The target was a PepSY domain-containing protein.

Target sequence: MKTLTTLLAALTMVMATCVTQARGIDPQEVLRLSDAGTLQTSERLDAKALSKHPGASIIGTQLKNIYGRYVYNVELRDAQDIEWVLELDAATGQVYRNHQDN

Starting nanobody, numbered sequentially rather than by an antibody scheme: QVQLQESGGGLVQAGGSLRLSCAASGRTFSIAAMGWFRQAPGKEREFVAAINTNDGSTNYADSVKGRFTISRDNAKNTVYLQMNSLKPEDTAVYYCAALSITSGGSFRVYWGQGTQVTVSS

A model of the two together, with the target as the first chain:
Amino acid sequence: MKTLTTLLAALTMVMATCVTQARGIDPQEVLRLSDAGTLQTSERLDAKALSKHPGASIIGTQLKNIYGRYVYNVELRDAQDIEWVLELDAATGQVYRNHQDN
Amino acid sequence: QVQLQESGGGLVQAGGSLRLSCAASGRTFSIAAMGWFRQAPGKEREFVAAINTNDGSTNYADSVKGRFTISRDNAKNTVYLQMNSLKPEDTAVYYCAALSITSGGSFRVYWGQGTQVTVSS
């Protein structure tokens, strides 16, 4: 169990580093958009993702800027050990992608 | 994991100036931006200003451009809002906010308790 947790943390760290450098996240703009419904909080986006797979746990997340739109990528693992990848519009919470990864 | 403490609020006459401060403590190394929001009675909370903690880039609401200046003391994890030419419509509770971006890509906004600014006519 400790080994699995360590591997997941390492994978998440690598993905986050690559995304941030490659996509030019603008933190001051993300903060500007974070209230009054312009950009959903990560808590609300996480809740939306988890609602699609009840009983699942989040194993990785990543905020991306794709052609001027913020996309929130979520990896889930459900109680049957099935892994899911979701992509949500960070502004609206609309689910763009929800597919089995294993 | 991040605590924010505002200070500097109070009562000021129209046309006056006030400087707000917000000190961050806790796990501050993940803070990527800090800023200010405000909420007037009966209104929704609105954005005022934000600053990037690495490169110092700023955003301002149109209603405060030219009157308010956000700045940061990186050594102290503290941001300031210099408010000049204050108007009665600037009356609000001002909230400090900090955006944390983790190595996993999650982002989270932390909020202070707010400080009252009252601009009398």
């Amino acid at each position: 169990m400790k080994t699995l947790t360590t591997l997941l943390a390492a994978l998440t760290m690598v993905m986050a580093t690559c995304v941030t450098q490659a996509r030019g996240i603008d933190p001051q703009e993300v903060l500007r958009l974070s209230d009054a419904g312009t950009l959903q909080t990560s808590e609300r986006l996480d809740a939306k993702a988890l609602s699609k797979h009840p009983g699942a746990s989040i194993i990785g997340t990543q905020l991306k800027n794709i052609y001027g739109r913020y996309v929130y990528n979520v990896e889930l693992r459900d109680a049957q050990d099935i892994e899911w990848v979701l992509e949500l519009d960070a502004a609206t919470g609309q689910v763009y992608r929800n597919h089995q990864d294993n | 994991q991040v605590q924010l403490q505002e200070s500097g609020g109070g009562l000021v006459q129209a046309g006056g100036s006030l400087r707000l401060s917000c000190a961050a403590s806790g796990r501050t190394f993940s803070i990527a931006a800090m800023g200010w929001f405000r909420q007037a009675p009966g209104k929704e909370r609105e954005f005022v200003a934000a600053i990037n903690t690495n490169d110092g880039s700023t955003n301002y609401a149109d209603s405060v451009k030219g009157r308010f200046t956000i700045s940061r003391d990186n050594a102290k994890n503290t941001v300031y809002l210099q408010m000049n030419s204050l108007k009665p419509e600037d009356t609000a509770v001002y909230y400090c906010a900090a955006l944390s971006i983790t190595s996993g890509g999650s982002f989270r906004v932390y909020w202070g308790q707010g400080t009252q600014v009252t601009v009398s006519s």

All structures and outcomes described here were computed, and none was verified by experiment.

The first candidate carried A97I and T102F, both in CDR3, and was strongly disfavored by the calculation. Binder A97 had only grazed target L31, and T102 had made no lasting contact. With the larger side chains, the nanobody could not be placed reliably on the target. Crowding near L31 was one possible cause, but the two substitutions could not be judged separately. The starting design remained the template, the best sequence so far and the basis for further changes.

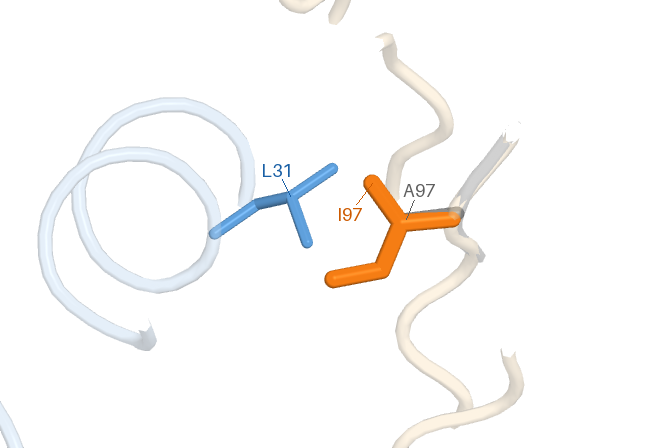
A97I near target L31, with the candidate laid onto the template's pose; the old side chain is gray, the new one orange and target residues blue. Each close-up shows one of several predicted models, with close polar atoms joined by dashes; the discussion ignores those that don't recur across predictions.

The CDR3 pair S103G and R108E left the calculation indifferent and was not kept. Binder position 103 merely shifted a faint contact from target T17 to C18. R108 had formed a salt bridge with target E43, whereas glutamate, carrying the same charge as E43, found no steady partner. The small consequence of this loss suggested that the salt bridge was dispensable.

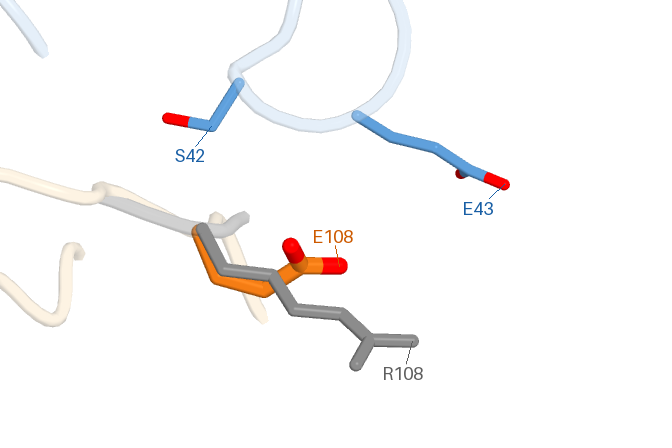
R108E with target S42 and E43.

Combining G35L in CDR1 with N59L in CDR2 gave a strongly disfavored candidate, for which no dependable complex emerged. Binder G35 had lain at the edge of target L31, while N59 had hydrogen-bonded to target E29 and the backbone of Q28. Leucine added bulk at the first position and removed a polar side chain at the second, and either change might have been responsible.

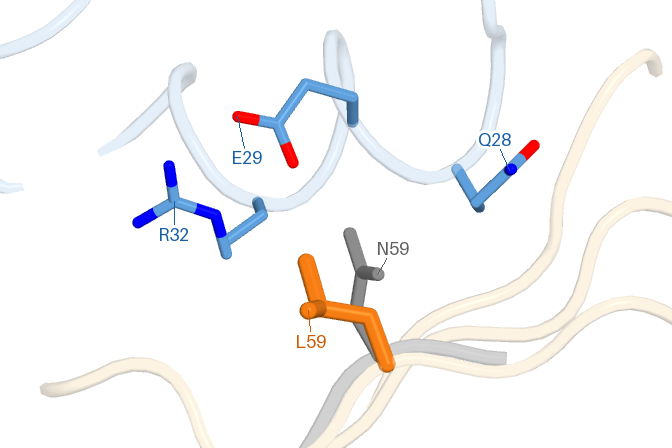
N59L, laid onto the template's pose, with target Q28, E29 and R32.

The calculation also disfavored S106L in CDR3. Binder S106 had hydrogen-bonded to T61, on a target strand, through both its backbone and its side chain. Leucine kept only the backbone bond. The likely cost was the loss of a hydroxyl suited to threonine, with no new hydrophobic packing in return.

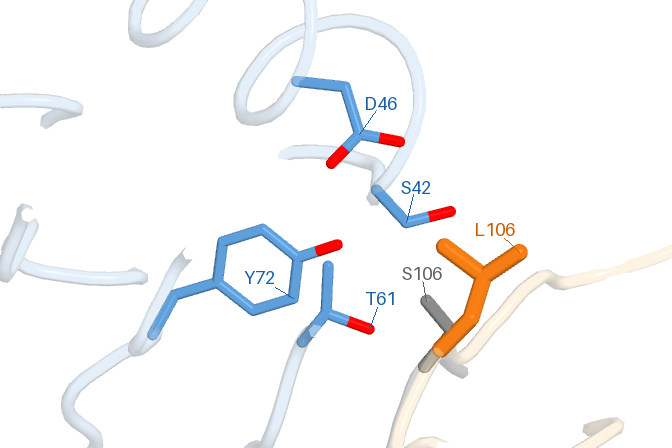
S106L with target S42, D46, T61 and Y72.

M34V in CDR1 together with A97G in CDR3 was favored and became the template. Both binder positions touched target L31 only lightly, before and after, so their own contacts did not explain the gain. Elsewhere, binder A33 settled against target Q28, the backbone of S57 hydrogen-bonded to Q28, and framework W111 met target D35. Hydrogen bonds from binder N52 to Q28 and from N59 to target E29 were lost. The smaller side chains may have let the nanobody seat differently against this target helix.

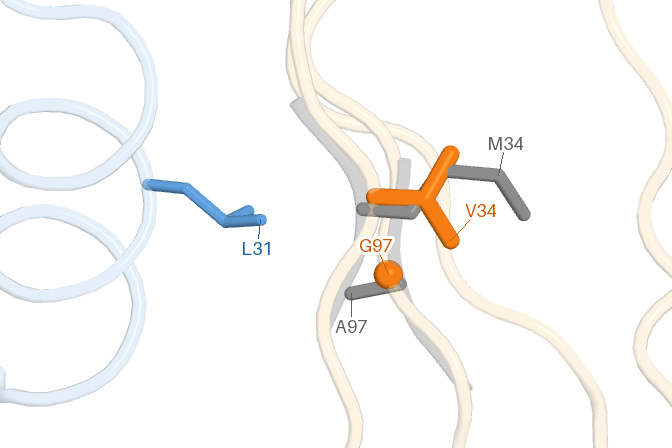
M34V and A97G with target L31.

A candidate with I51P in CDR2 and V109I in CDR3 was disfavored. Isoleucine at 109 preserved valine's contact with target L31 and reached S34 as well, but proline at 51 lost a slight contact with target Q28. The nanobody also shifted: its A33 gained L31, while N52 and the S57 backbone let go of Q28. That weakened hold on Q28 may have outweighed the added packing.

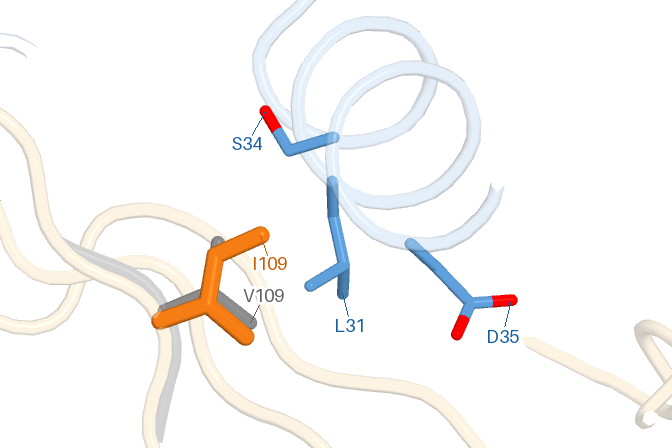
V109I with target L31, S34 and D35, the template laid onto the new pose.

On its own, V109F was disfavored by the calculation. Where valine had rested against target L31, phenylalanine also covered V30 and S34, and binder N59 gained a hydrogen bond to target R32. These added contacts did not account for the result. The rigid ring may have been an awkward fit against the helix despite touching more of it.

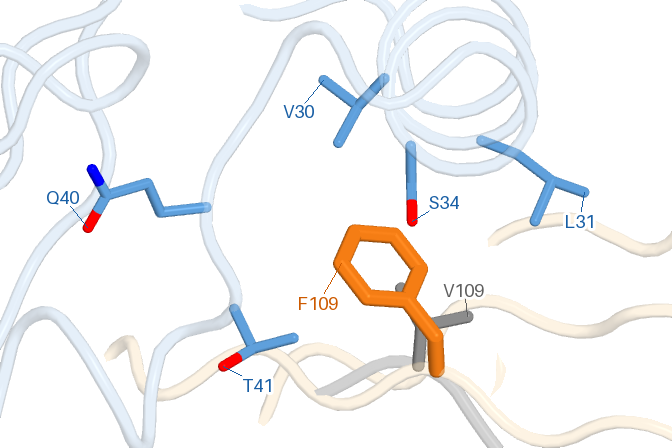
V109F with target V30, L31, S34, Q40 and T41.

The calculation strongly disfavored I101R with F107L, both in CDR3. Binder I101 had brushed target I25. F107 had nestled among target S42, L45, L63 and Y72, with its backbone hydrogen-bonded to S42. The candidate had no trustworthy binding arrangement. Removing the ring from this largely hydrophobic site and placing a charge near I25 were both plausible causes.

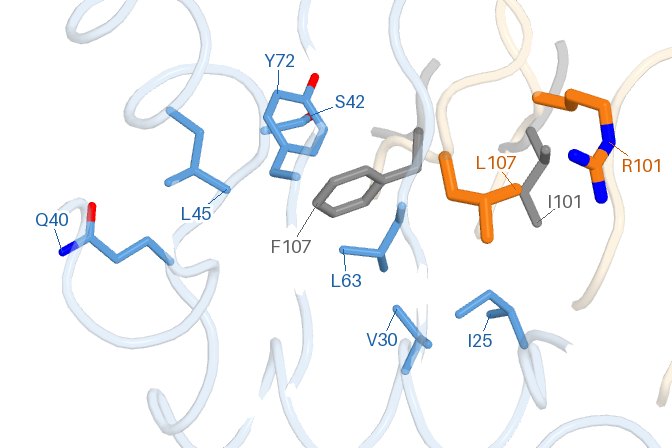
F107L and I101R with target I25, V30, Q40, S42, L45, L63 and Y72.

D55T in CDR2 was neither favored nor disfavored, and the template stayed as it was. Neither aspartate nor threonine engaged the target consistently, so the charge at this binder position appeared to matter little.

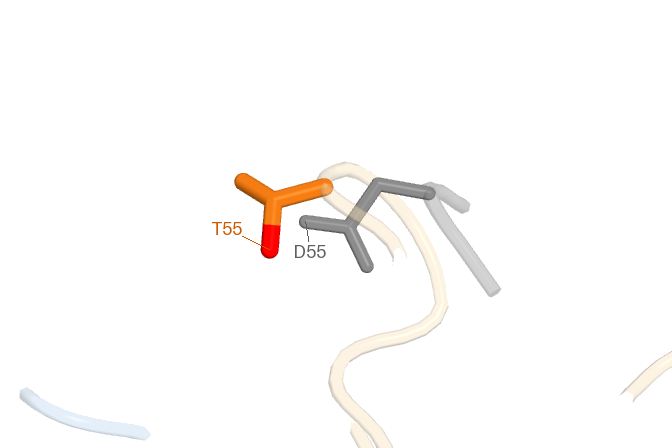
D55T, with no target residue close enough to be drawn.

Introducing A33I in CDR1 and N52W in CDR2 produced a strongly disfavored candidate. Binder A33 had fitted against target P27 and Q28, and N52 had also leaned on Q28. After the substitutions, the model could not settle on a complex. Two enlarged side chains aimed at the same part of the helix probably left too little room, although one alone might have sufficed.

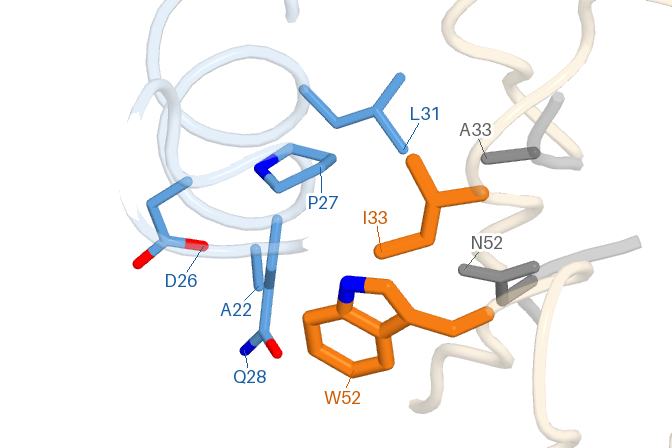
A33I and N52W with target A22, D26, P27, Q28 and L31.

The triple CDR3 substitution F107G, R108T and V109Q was strongly disfavored as well, and its placement on the target was uncertain. It removed the ring that had lain against target L45, L63 and Y72, took away the charge paired with E43, and put a polar amide beside L31. Because the salt bridge had been lost earlier at little cost, the hydrophobic losses were the likelier explanation.

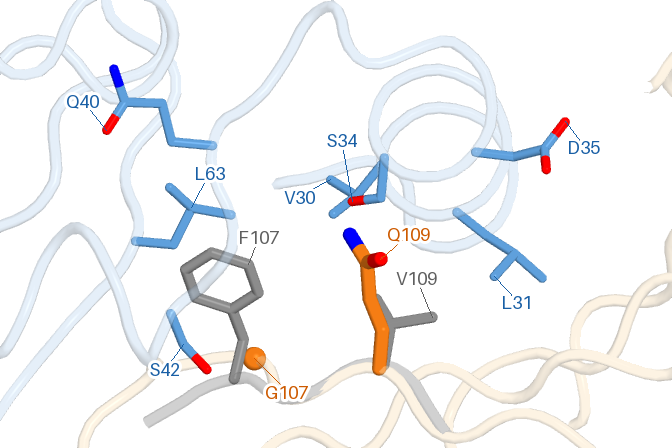
F107G and V109Q, laid onto the template's pose, with target V30, L31, S34, D35, Q40, S42 and L63.

With A33R in CDR1 and G97P in CDR3, the calculation came out strongly against the candidate and yielded no credible complex. A long, charged side chain replaced the methyl group that had faced target P27 and Q28, and a rigid proline replaced the glycine near target L31. The result was consistent with a need for small residues at these binder positions, without showing which mattered more.

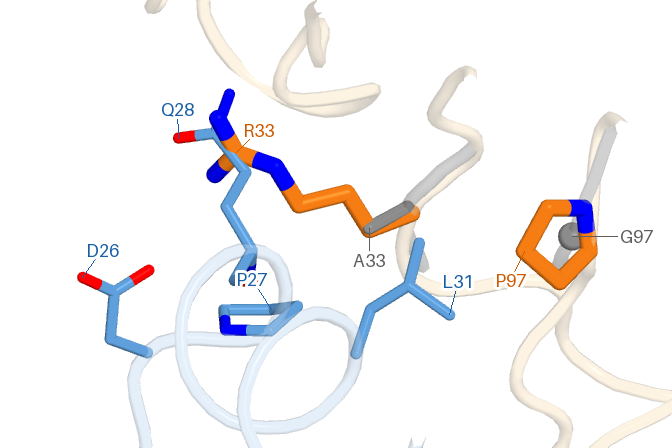
A33R and G97P, laid onto the template's pose, with target D26, P27, Q28 and L31.

S103G alone made no appreciable difference to the calculation and was not carried forward. In this template, neither serine nor glycine at that CDR3 position kept in touch with the target.

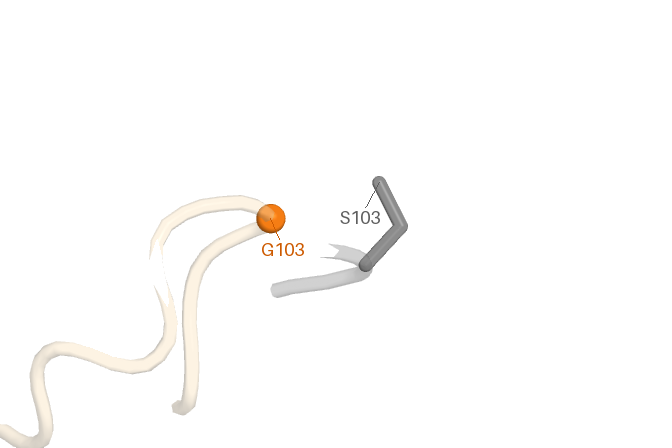
S103G, with no target residue near enough to be shown.

G35M in CDR1 paired with F107W in CDR3 was disfavored. Methionine reached target Q28, L31 and R32, where glycine had only skimmed L31, but the binder's framework residues F37 and F47 lost their contacts with L31 and R32, respectively. Tryptophan retained target S42, L63 and Y72, including the backbone bond to S42, and exchanged L45 for V30. Methionine may have displaced useful framework packing, though a cost from the larger ring could not be excluded.

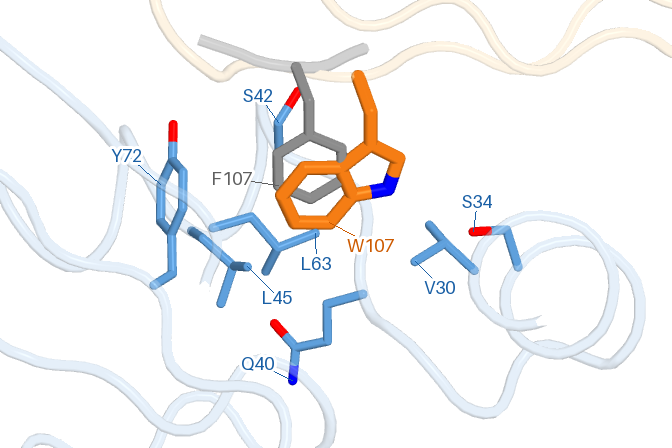
F107W with target V30, S34, Q40, S42, L45, L63 and Y72.

The calculation favored I101M, F107Y and V109I together, and this CDR3 variant became the template. Methionine turned a marginal contact with target I25 into real packing. Tyrosine kept the ring against target S42, L63 and Y72 and the backbone bond to S42, traded L45 for T41, and added a hydrogen bond to the backbone of target Q40, as its hydroxyl allowed. Isoleucine extended from target L31 to S34. Each modest change appeared to complement its surroundings, but none could be credited alone.

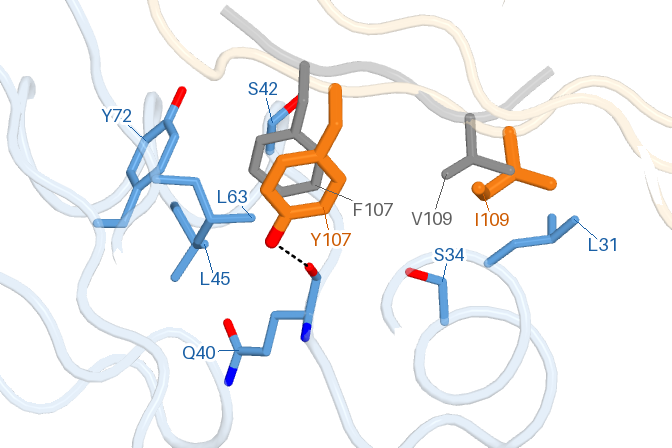
F107Y and V109I with target L31, S34, Q40, S42, L45, L63 and Y72.

Tested by itself on this template, I51P was disfavored. Proline, like isoleucine, made only slight contact with target Q28, but the nanobody moved. Binder A33 gained target L31 and the V34 backbone bonded to Q28, while A50, N52 and the S57 backbone all lost their interactions with Q28. Proline restricts the backbone and lacks an amide hydrogen, so it may have disturbed how CDR2 held this glutamine.

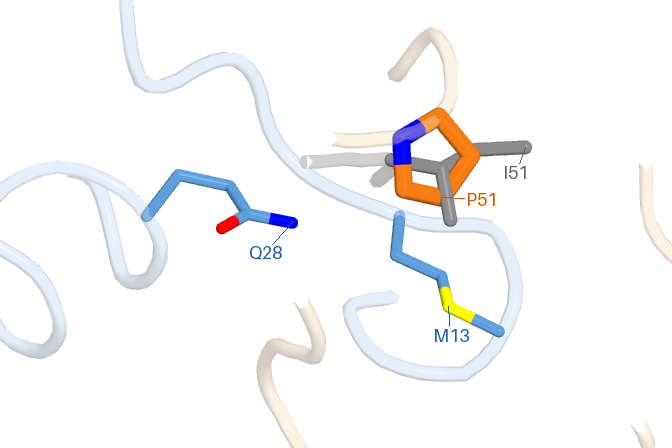
I51P with target M13 and Q28, the template laid onto the new pose.

When I51P was accompanied by S103G, the calculation showed no clear preference, and the template was retained. The nanobody shifted again, with the same gains at binder A33 and V34 and the same losses at A50, N52 and S57. This time the P51 backbone hydrogen-bonded to target Q28, and G103 came lightly against target T61. Comparison with I51P alone suggested that the glycine offset the cost of the proline.

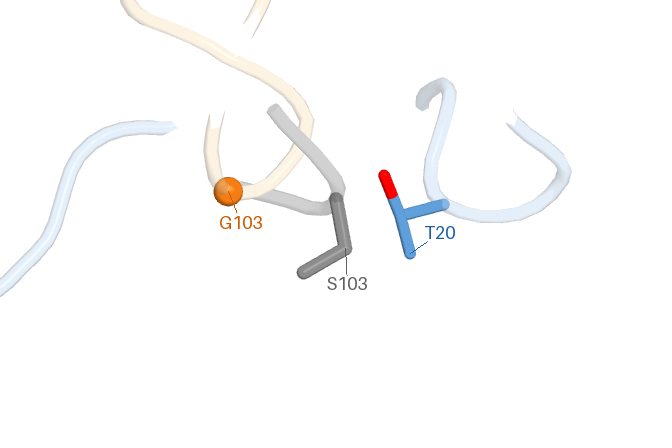
S103G in the candidate also carrying I51P, with target T20.

S103G without the proline was favored by the calculation and became the template. Serine had made no stable contact, and glycine only grazed target T61, but the neighboring residues changed. Binder G104 formed a backbone-to-backbone hydrogen bond with target L63, and M101 also reached L63. Binder N59 gained a hydrogen bond to target R32 and lost a backbone-mediated one with Q28, while N52 left Q28 and Y107 left target T41. Glycine's flexibility probably helped CDR3 lie along the target strand. Since the substitution had been neutral earlier, its benefit appeared to depend on the changes at 101, 107 and 109.

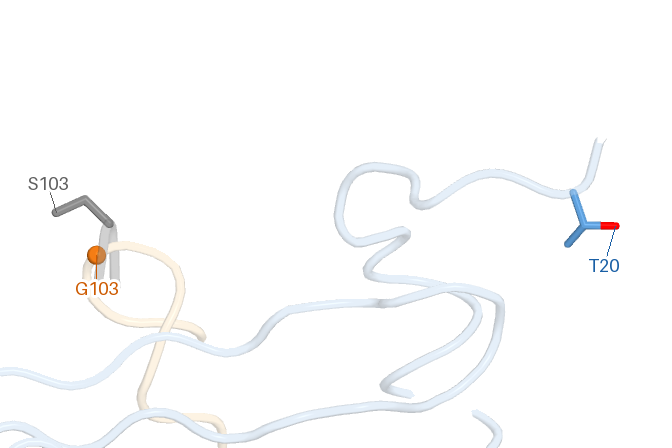
S103G with target T20.

This candidate was the best overall and was strongly favored over the starting design, with a confidently predicted interface. It carried M34V, A97G, I101M, S103G, F107Y and V109I.

Final sequence: QVQLQESGGGLVQAGGSLRLSCAASGRTFSIAAVGWFRQAPGKEREFVAAINTNDGSTNYADSVKGRFTISRDNAKNTVYLQMNSLKPEDTAVYYCGALSMTGGGSYRIYWGQGTQVTVSS

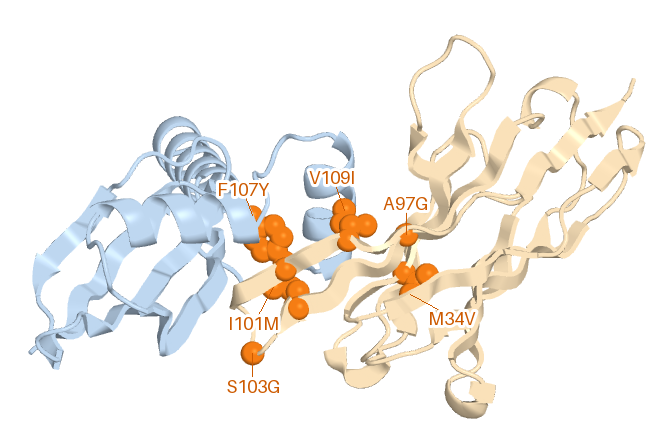
The final complex, with the target in pale blue, the binder in pale orange and side chains differing from the start as orange spheres.

The predictions favored a binder that fitted closely around the target helix running from P27 to D35. Binder A32, A33, L99, I109 and framework F37 covered its hydrophobic face at P27, V30 and L31. Polar S57 and N59 hydrogen-bonded to target Q28, N59 and F47 met R32, and framework R45 and W111 engaged D35. Small residues at binder positions 33, 35 and 97 appeared to suit this close fit, as did an aliphatic side chain of moderate size at 109.

Beside the helix, the predictions favored an aromatic ring at binder position 107 against target L63 and Y72, with tyrosine also bonding to the Q40 backbone. The preferred loop combined this with a flexible hydrophobic residue at 101 for target I25 and L63, serine at 106 beside T61, and glycine at 103, next to the backbone bond between G104 and target L63. The charges at binder positions 55 and 108 seemed to matter little.

Leucine at 106, phenylalanine at 109 and proline at 51 were each disfavored alone. Added bulk at 33, 35, 52 or 97 and loss of the ring at 107 also looked best avoided, although that evidence came only from combined substitutions.